Editing a nanobody against an archaeal DUF1829 protein

The target was a DUF1829 domain-containing protein from Archaea, possibly a single domain of it: MVSSLFLEDVIIWLDENEIRYTPNAKFTGKSGYDHLFDFVIPKSKRQPERILQAINRPSRDEAQAAAFAWFDTRDVRPPNSRAYAILNDSERDVPPTVIDALQSYDVRSIPWSKREAVVEELTMQDLDCINTFG

The starting nanobody, numbered sequentially along its chain: QVQLQESGGGLVQSGGSLRLSCAASRNIGSLFYMGWYRQAPGNQRELVASILIDVPREYVDSVKGRFTISRDIAENTVYLQMNSLNPEDTAVYYCKGLALRGRRVESYWGKGTQVTVSS

Every structure and binding outcome here was computed, and none was measured.

The first step put leucine in place of Arg103, in the nanobody's CDR3, and the result was predicted to bind worse. The arginine had rested against the target's Leu36, formed a salt bridge with Asp38 and hydrogen-bonded to the backbone of Ala54. Leucine, with neither charge nor a side-chain donor, only grazed Leu36, and the nanobody's Arg57 also lost its hydrogen bond to the target's Tyr105. This site seemed to call for a long, positive side chain. The starting design remained the current lead.

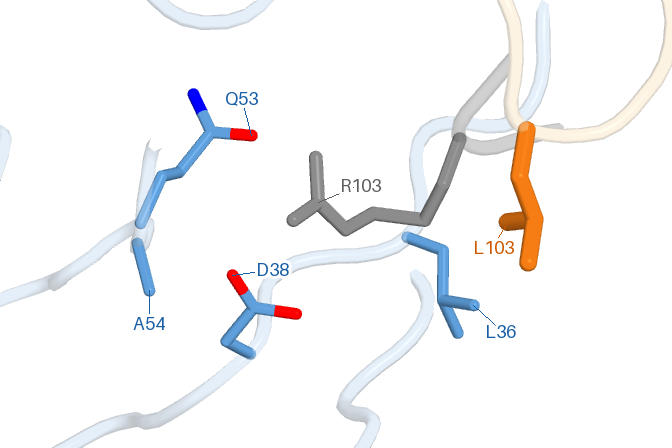
Leucine in place of Arg103 near the target's Leu36, Asp38, Gln53 and Ala54, with the old side chain gray, the new one orange and the target blue. Here and below, any dashes link polar atoms that lie close in one sampled model; a bond that most other predictions lack is treated as absent in the text.

The second step combined leucine in place of Tyr33 in CDR1, alanine in place of Arg57 in CDR2 and arginine in place of Gly102 in CDR3. Together they were predicted to be harmless but no help, and were not kept. Leucine touched the target's Gln64 as tyrosine had. Alanine gave up Arg57's hydrogen bonds to the target's Ser104 and Tyr105, the new arginine found no lasting partner, and the nanobody's Leu100 left the target's Phe68. Gains and losses may have cancelled.

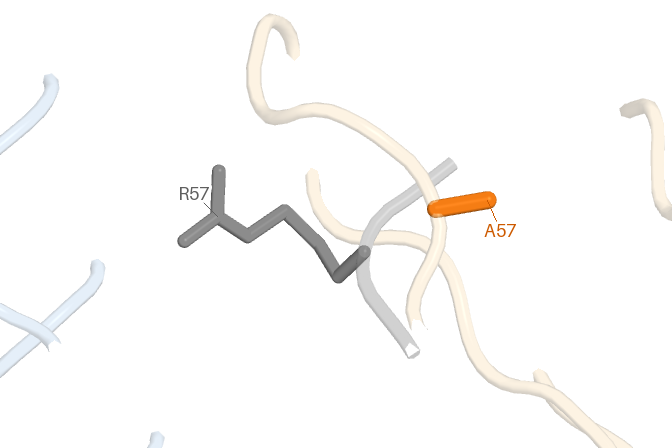
Alanine in place of Arg57, with the old binder laid onto the new pose and no target residue close enough to draw.

Next came arginine in place of Glu58 in CDR2, with glutamate in place of Lys96 and leucine in place of Val105 in CDR3. This design was far less likely to bind, by the model, which could not place it reliably. Glu58 had formed a salt bridge with the target's Arg60, and Lys96 with its Asp61, while Val105 had only brushed the target. Both charge reversals could have turned attraction into repulsion, though no single edit could be blamed.

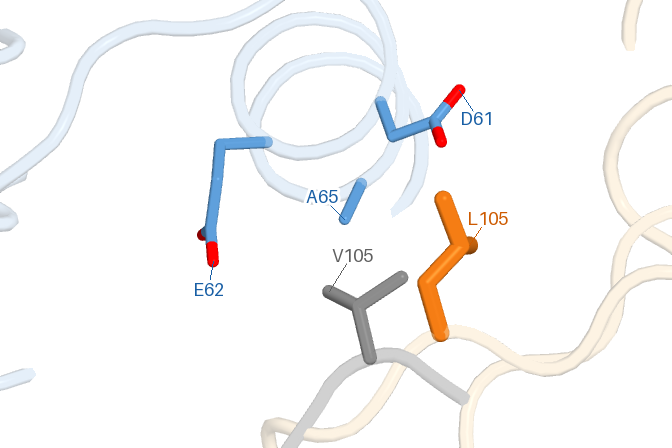
Leucine in place of Val105, with the target's Asp61, Glu62 and Ala65.

Phenylalanine in place of Leu98, in CDR3, was predicted to bind far worse. Leucine had lain against the target's Asp61, and with the ring there was no dependable pose. A bulky, rigid aromatic may have been hard to fit beside that charged helix residue.

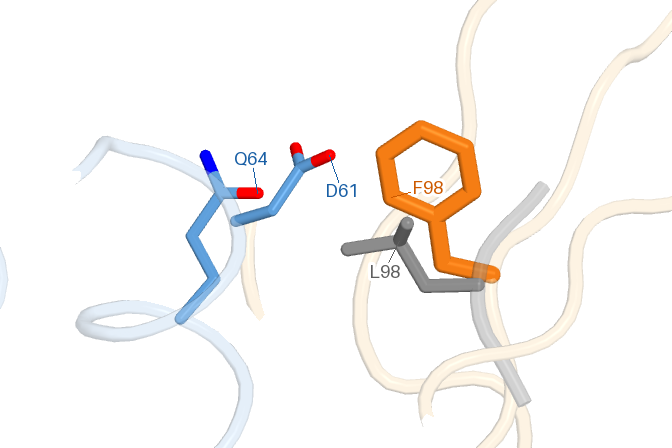
Phenylalanine in place of Leu98, with the target's Asp61 and Gln64.

Isoleucine in place of Ser30, in CDR1, was predicted to be very harmful. Serine had nestled against the target's Tyr33 and made a backbone hydrogen bond to it. The edited nanobody found no convincing position, perhaps because a larger, branched side chain prevented so close an approach.

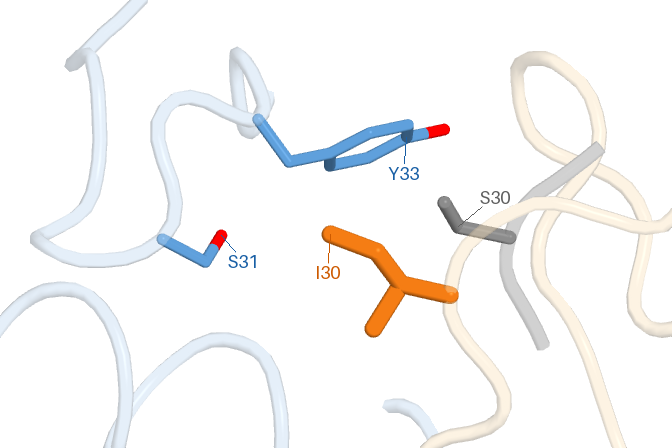
Isoleucine in place of Ser30, with the target's Ser31 and Tyr33.

The sixth step tried leucine in place of the nanobody's Tyr33 on its own, and it was predicted to bind better. Both side chains touched the target's Gln64, but the nanobody's Ser107 now hydrogen-bonded to the target's Asp61. The smaller residue may have let CDR3 settle more comfortably. This design became the current lead.

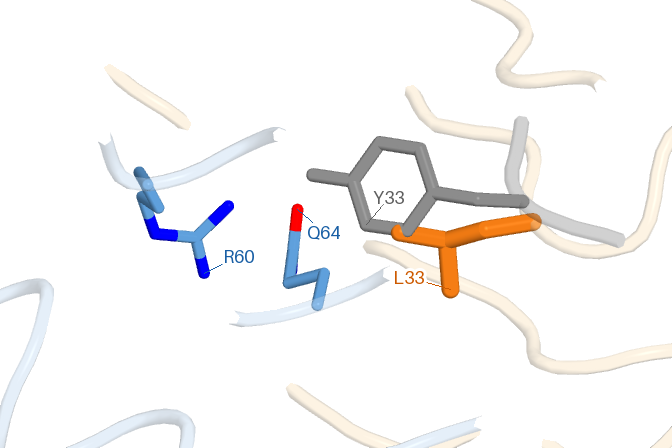
Leucine in place of Tyr33, with the target's Arg60 and Gln64.

With phenylalanine in place of Ile53, in CDR2, the nanobody was less likely to bind than the current lead, by the model. Isoleucine had touched the target's Phe68. The ring kept that contact and reached the target's Ser31 and Tyr33, while the nanobody's Arg103 gained a hydrogen bond to the target's Asn24. These added contacts did not explain the decline, and the edit was left out.

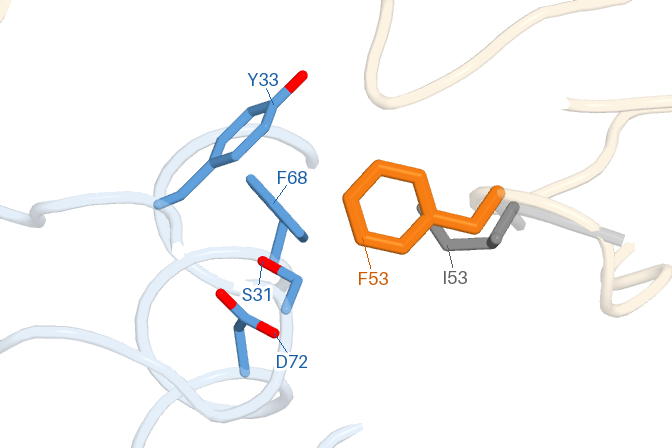
Phenylalanine in place of Ile53, with the target's Ser31, Tyr33, Phe68 and Asp72.

Isoleucine in place of Val105, in CDR3, was predicted to bind far worse. Both residues sat against the target's Asp61, Glu62 and Ala65, but the whole nanobody shifted. Its Ser30 lost the backbone hydrogen bond to the target's Tyr33 and met Phe68, its Leu33 left Gln64, and its Leu52 moved from Phe71 to Gln64 as Ile53 reached Phe71. There may have been too little room against the helix for even one more carbon.

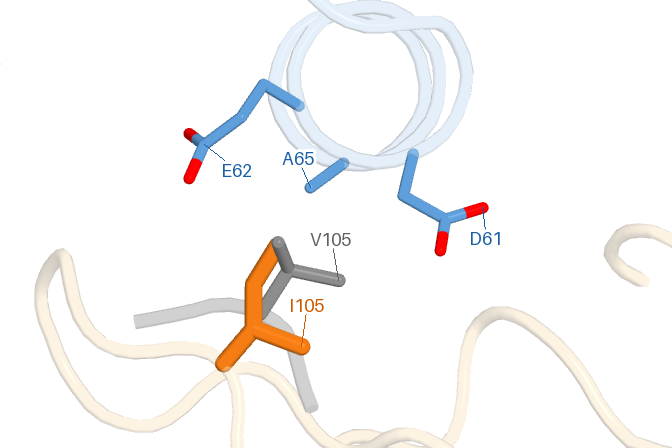
Isoleucine in place of Val105, with the target's Asp61, Glu62 and Ala65.

The ninth step, arginine in place of Leu100 in CDR3, was predicted to be very harmful. Leucine had made a hydrophobic contact with the target's Phe68, and with arginine the model could not settle on a pose. In this setting, a charged side chain was apparently a poor substitute beside the aromatic ring.

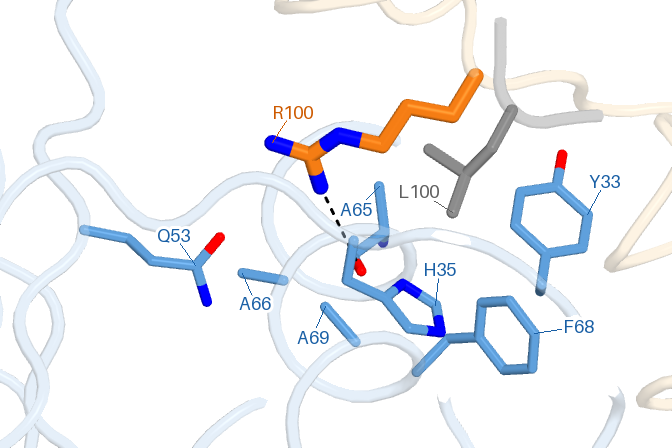
Arginine in place of Leu100, with target residues including Tyr33, Gln53, Ala65 and Phe68.

The tenth step brought together phenylalanine in place of Ile53, lysine in place of Leu98 and arginine in place of Leu100. The combination was predicted to bind better and became the current lead. The nanobody shifted, its Ser30, Leu33 and Leu52 changing contacts much as in the eighth step. Phe53 now reached beyond the target's Phe68 to Ala67, Phe71 and Tyr105, a hydrophobic patch well suited to a ring. Lys98 formed a salt bridge with the target's Asp61, where leucine had offered only surface contact. Arg100 lay away from Phe68, against the target's Ala65, and hydrogen-bonded to its Gln53.

Two of these edits had been predicted to be harmful alone, so the new pose probably gave them partners they had lacked. Lysine was never tried alone, and the gain belonged to the set.

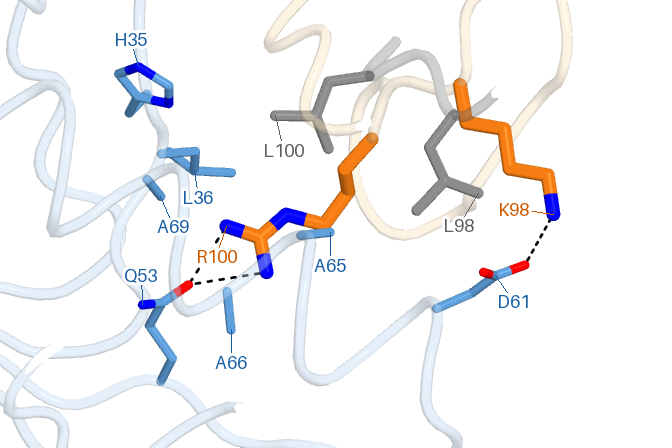
Arginine in place of Leu100 and lysine in place of Leu98, with target residues including Gln53, Asp61 and Ala65.

Serine in place of Leu52, in CDR2, was predicted to bind about as well as the current lead and was not carried forward. Leucine had leaned on the target's Gln64, which serine hardly reached. The nanobody's Arg100 gained a hydrogen bond to the backbone of the target's Leu36, while framework residues Ile73 and Asn76 lost contacts with the target's Ser31, and Ile73 with Phe71 too. Leucine's bulk seemed dispensable here.

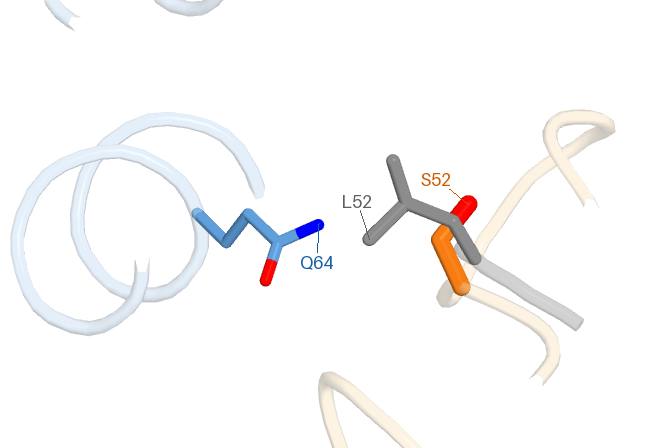
Serine in place of Leu52, with the target's Gln64.

Lysine in place of Pro56, also in CDR2, was predicted to be helpful, giving a new current lead. Neither residue had a lasting contact with the target. However, the neighbouring Val55 now met the target's Phe71 and Tyr105, and the nanobody's Arg26 met the target's Tyr33. In the framework, Ile73 left Phe71 and Asn76 lost its hydrogen bond to the backbone of Ser31. Proline restricts the backbone, so removing it may have freed the loop to reach the aromatic patch.

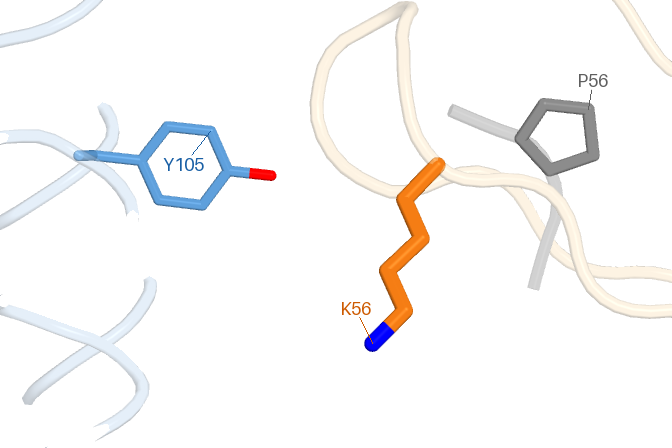
Lysine in place of Pro56, with the target's Tyr105.

The thirteenth step restored isoleucine in place of Phe53, and the design was predicted to bind worse. Isoleucine still touched the target's Phe68, Phe71 and Tyr105 but missed Ala67, and the nanobody's Val55 came away from Phe71 and Tyr105. This isolated the ring's value in the shifted pose, where it seemed to fill the patch better. The preference had been the opposite in the earlier pose.

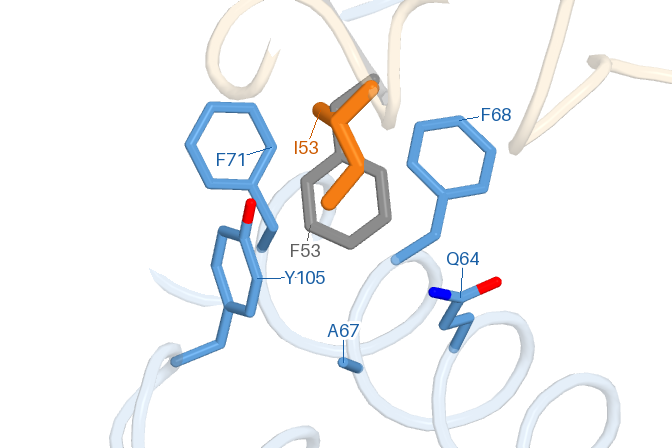
Isoleucine in place of Phe53, with the target's Gln64, Ala67, Phe68, Phe71 and Tyr105.

Alanine in place of Val105 left the nanobody less likely to bind, by the model. It kept valine's contact with the target's Asp61 and the backbone hydrogen bond to Glu62, but no longer pressed against Glu62. Elsewhere, the nanobody's Arg26 gained a hydrogen bond to the backbone of the target's Ser31, while its Ala74 left that residue. Taken with the earlier isoleucine result, this suggested that valine was about the size the site could use.

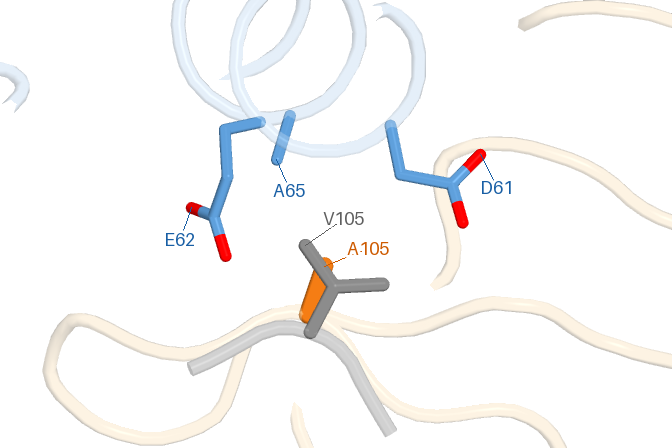
Alanine in place of Val105, with the target's Asp61, Glu62 and Ala65.

Tyrosine in place of Arg26, at the start of CDR1, was predicted to be harmful. Either side chain lay against the target's Tyr33, so the local contacts gave no clear reason. The visible loss was over in CDR3, where Val105 no longer made its backbone hydrogen bond to the target's Glu62.

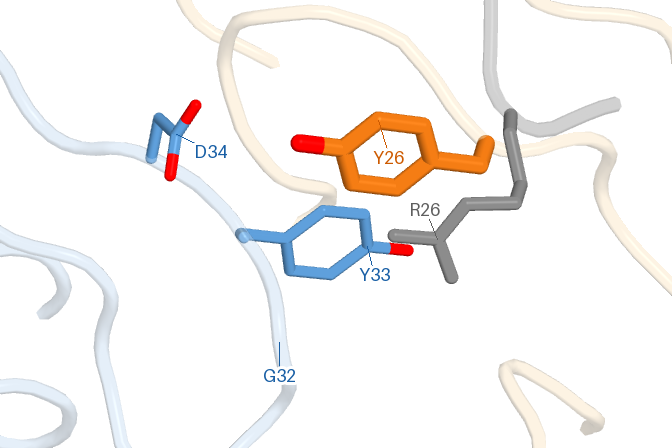
Tyrosine in place of Arg26, with the target's Gly32, Tyr33 and Asp34.

With isoleucine in place of Leu52, the nanobody was predicted to bind far worse. Leucine had by now been touching both Gln64 and Tyr105 on the target, and isoleucine kept only Gln64. The nanobody's Val105 again lost its backbone hydrogen bond, although Arg103 reached the target's Leu7. Since serine had been tolerated in an earlier lead, lost contact alone was an unlikely cause. Branching next to the backbone may have disturbed CDR2.

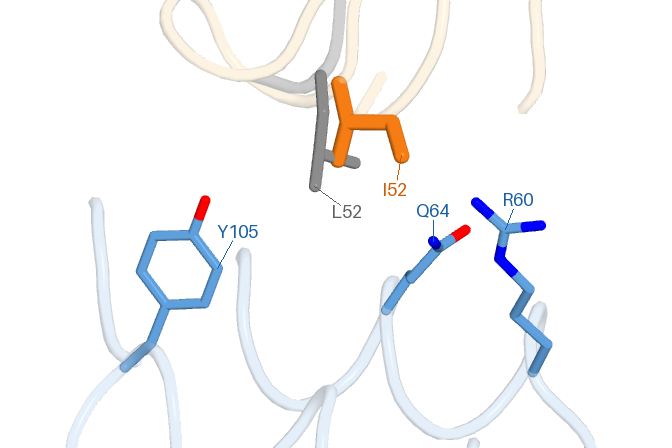
Isoleucine in place of Leu52, with the target's Arg60, Gln64 and Tyr105.

The seventeenth step rewrote CDR1 with proline in place of Ser30, isoleucine in place of Leu31 and leucine in place of Phe32. By the model, this design was far less likely to bind. Proline kept serine's contacts with the target's Tyr33 and Phe68, and position 31 still only skimmed Phe68. Leu32 held on to the target's Gln64, Ala65 and Phe68 but fell short of Asp61, which the ring had reached. So small a change hardly explained the drop. A strained loop was possible, but the edits could not be separated.

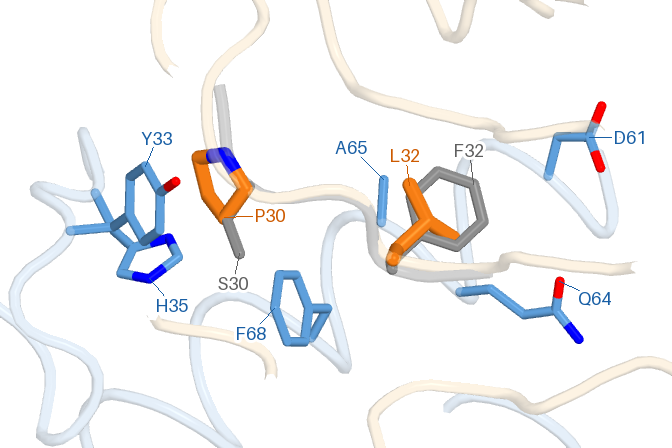
Leucine in place of Phe32 and proline in place of Ser30, with target residues including Tyr33, Asp61, Gln64 and Phe68.

Threonine in place of Arg100 was predicted to bind worse. Arginine had stretched along the target's Ala65 and Ala66 to hydrogen-bond with Gln53, whereas threonine only brushed Ala65. The backbone hydrogen bond from the nanobody's Val105 to the target's Glu62 also disappeared. In the shifted pose, arginine's reach seemed to matter.

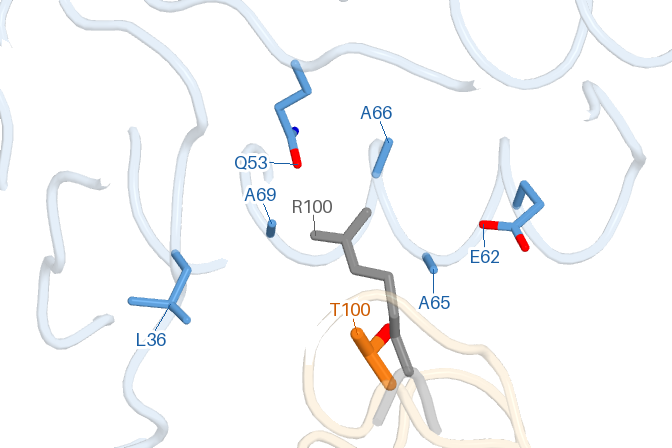
Threonine in place of Arg100, with target residues including Gln53, Ala65 and Ala66.

The best design overall came from the twelfth step. It carried leucine at 33, phenylalanine at 53, lysine at 56 and 98, and arginine at 100. It had a confidently modelled interface and was predicted to bind far better than the starting nanobody.

Its sequence was: QVQLQESGGGLVQSGGSLRLSCAASRNIGSLFLMGWYRQAPGNQRELVASILFDVKREYVDSVKGRFTISRDIAENTVYLQMNSLNPEDTAVYYCKGKARRGRRVESYWGKGTQVTVSS

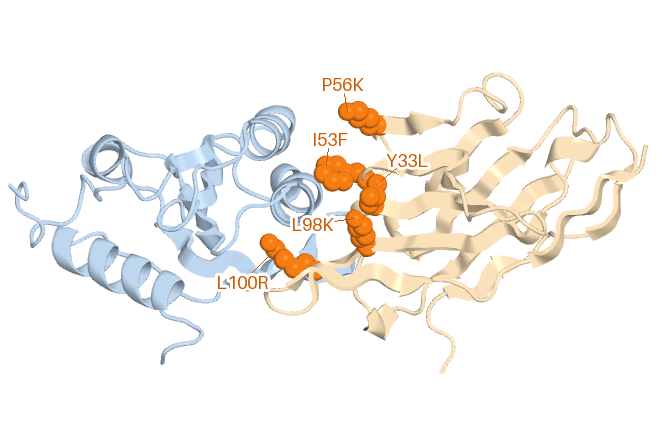
The whole final complex, with the target pale blue, the nanobody pale orange and the side chains that differ from the start as orange spheres.

The predictions favored a binder that met the target's aromatic patch with hydrophobic side chains and its acidic and polar residues with long, positive ones. On the hydrophobic side, the nanobody's Phe53, flanked by Leu52 and Val55, covered the target's Ala67, Phe68, Phe71 and Tyr105, while Phe32 lay along the helix from Asp61 to Phe68. The nanobody's Arg26, Ser30 and framework Asn76 gathered around the target's Tyr33. In CDR3, Lys98 paired with the target's Asp61, Arg100 reached Gln53, Arg103 held Asp38 and the backbone of Ala54, and Val105 fitted against Asp61 and Glu62. Leucine at 33 and lysine at 56 were favored too, apparently through indirect effects.

The predictions argued against shorter, uncharged residues in place of Arg103 or the repositioned Arg100, a ring at 26 or 98, isoleucine at 30 or 52, and a larger or smaller side chain at 105. Reversing the charges at 58 and 96 looked risky, as did rewriting CDR1, though both were tested only as grouped edits. Above all, the predictions favored Phe53 and Arg100 only in the shifted pose that came with Lys98, so those edits were best treated as a set.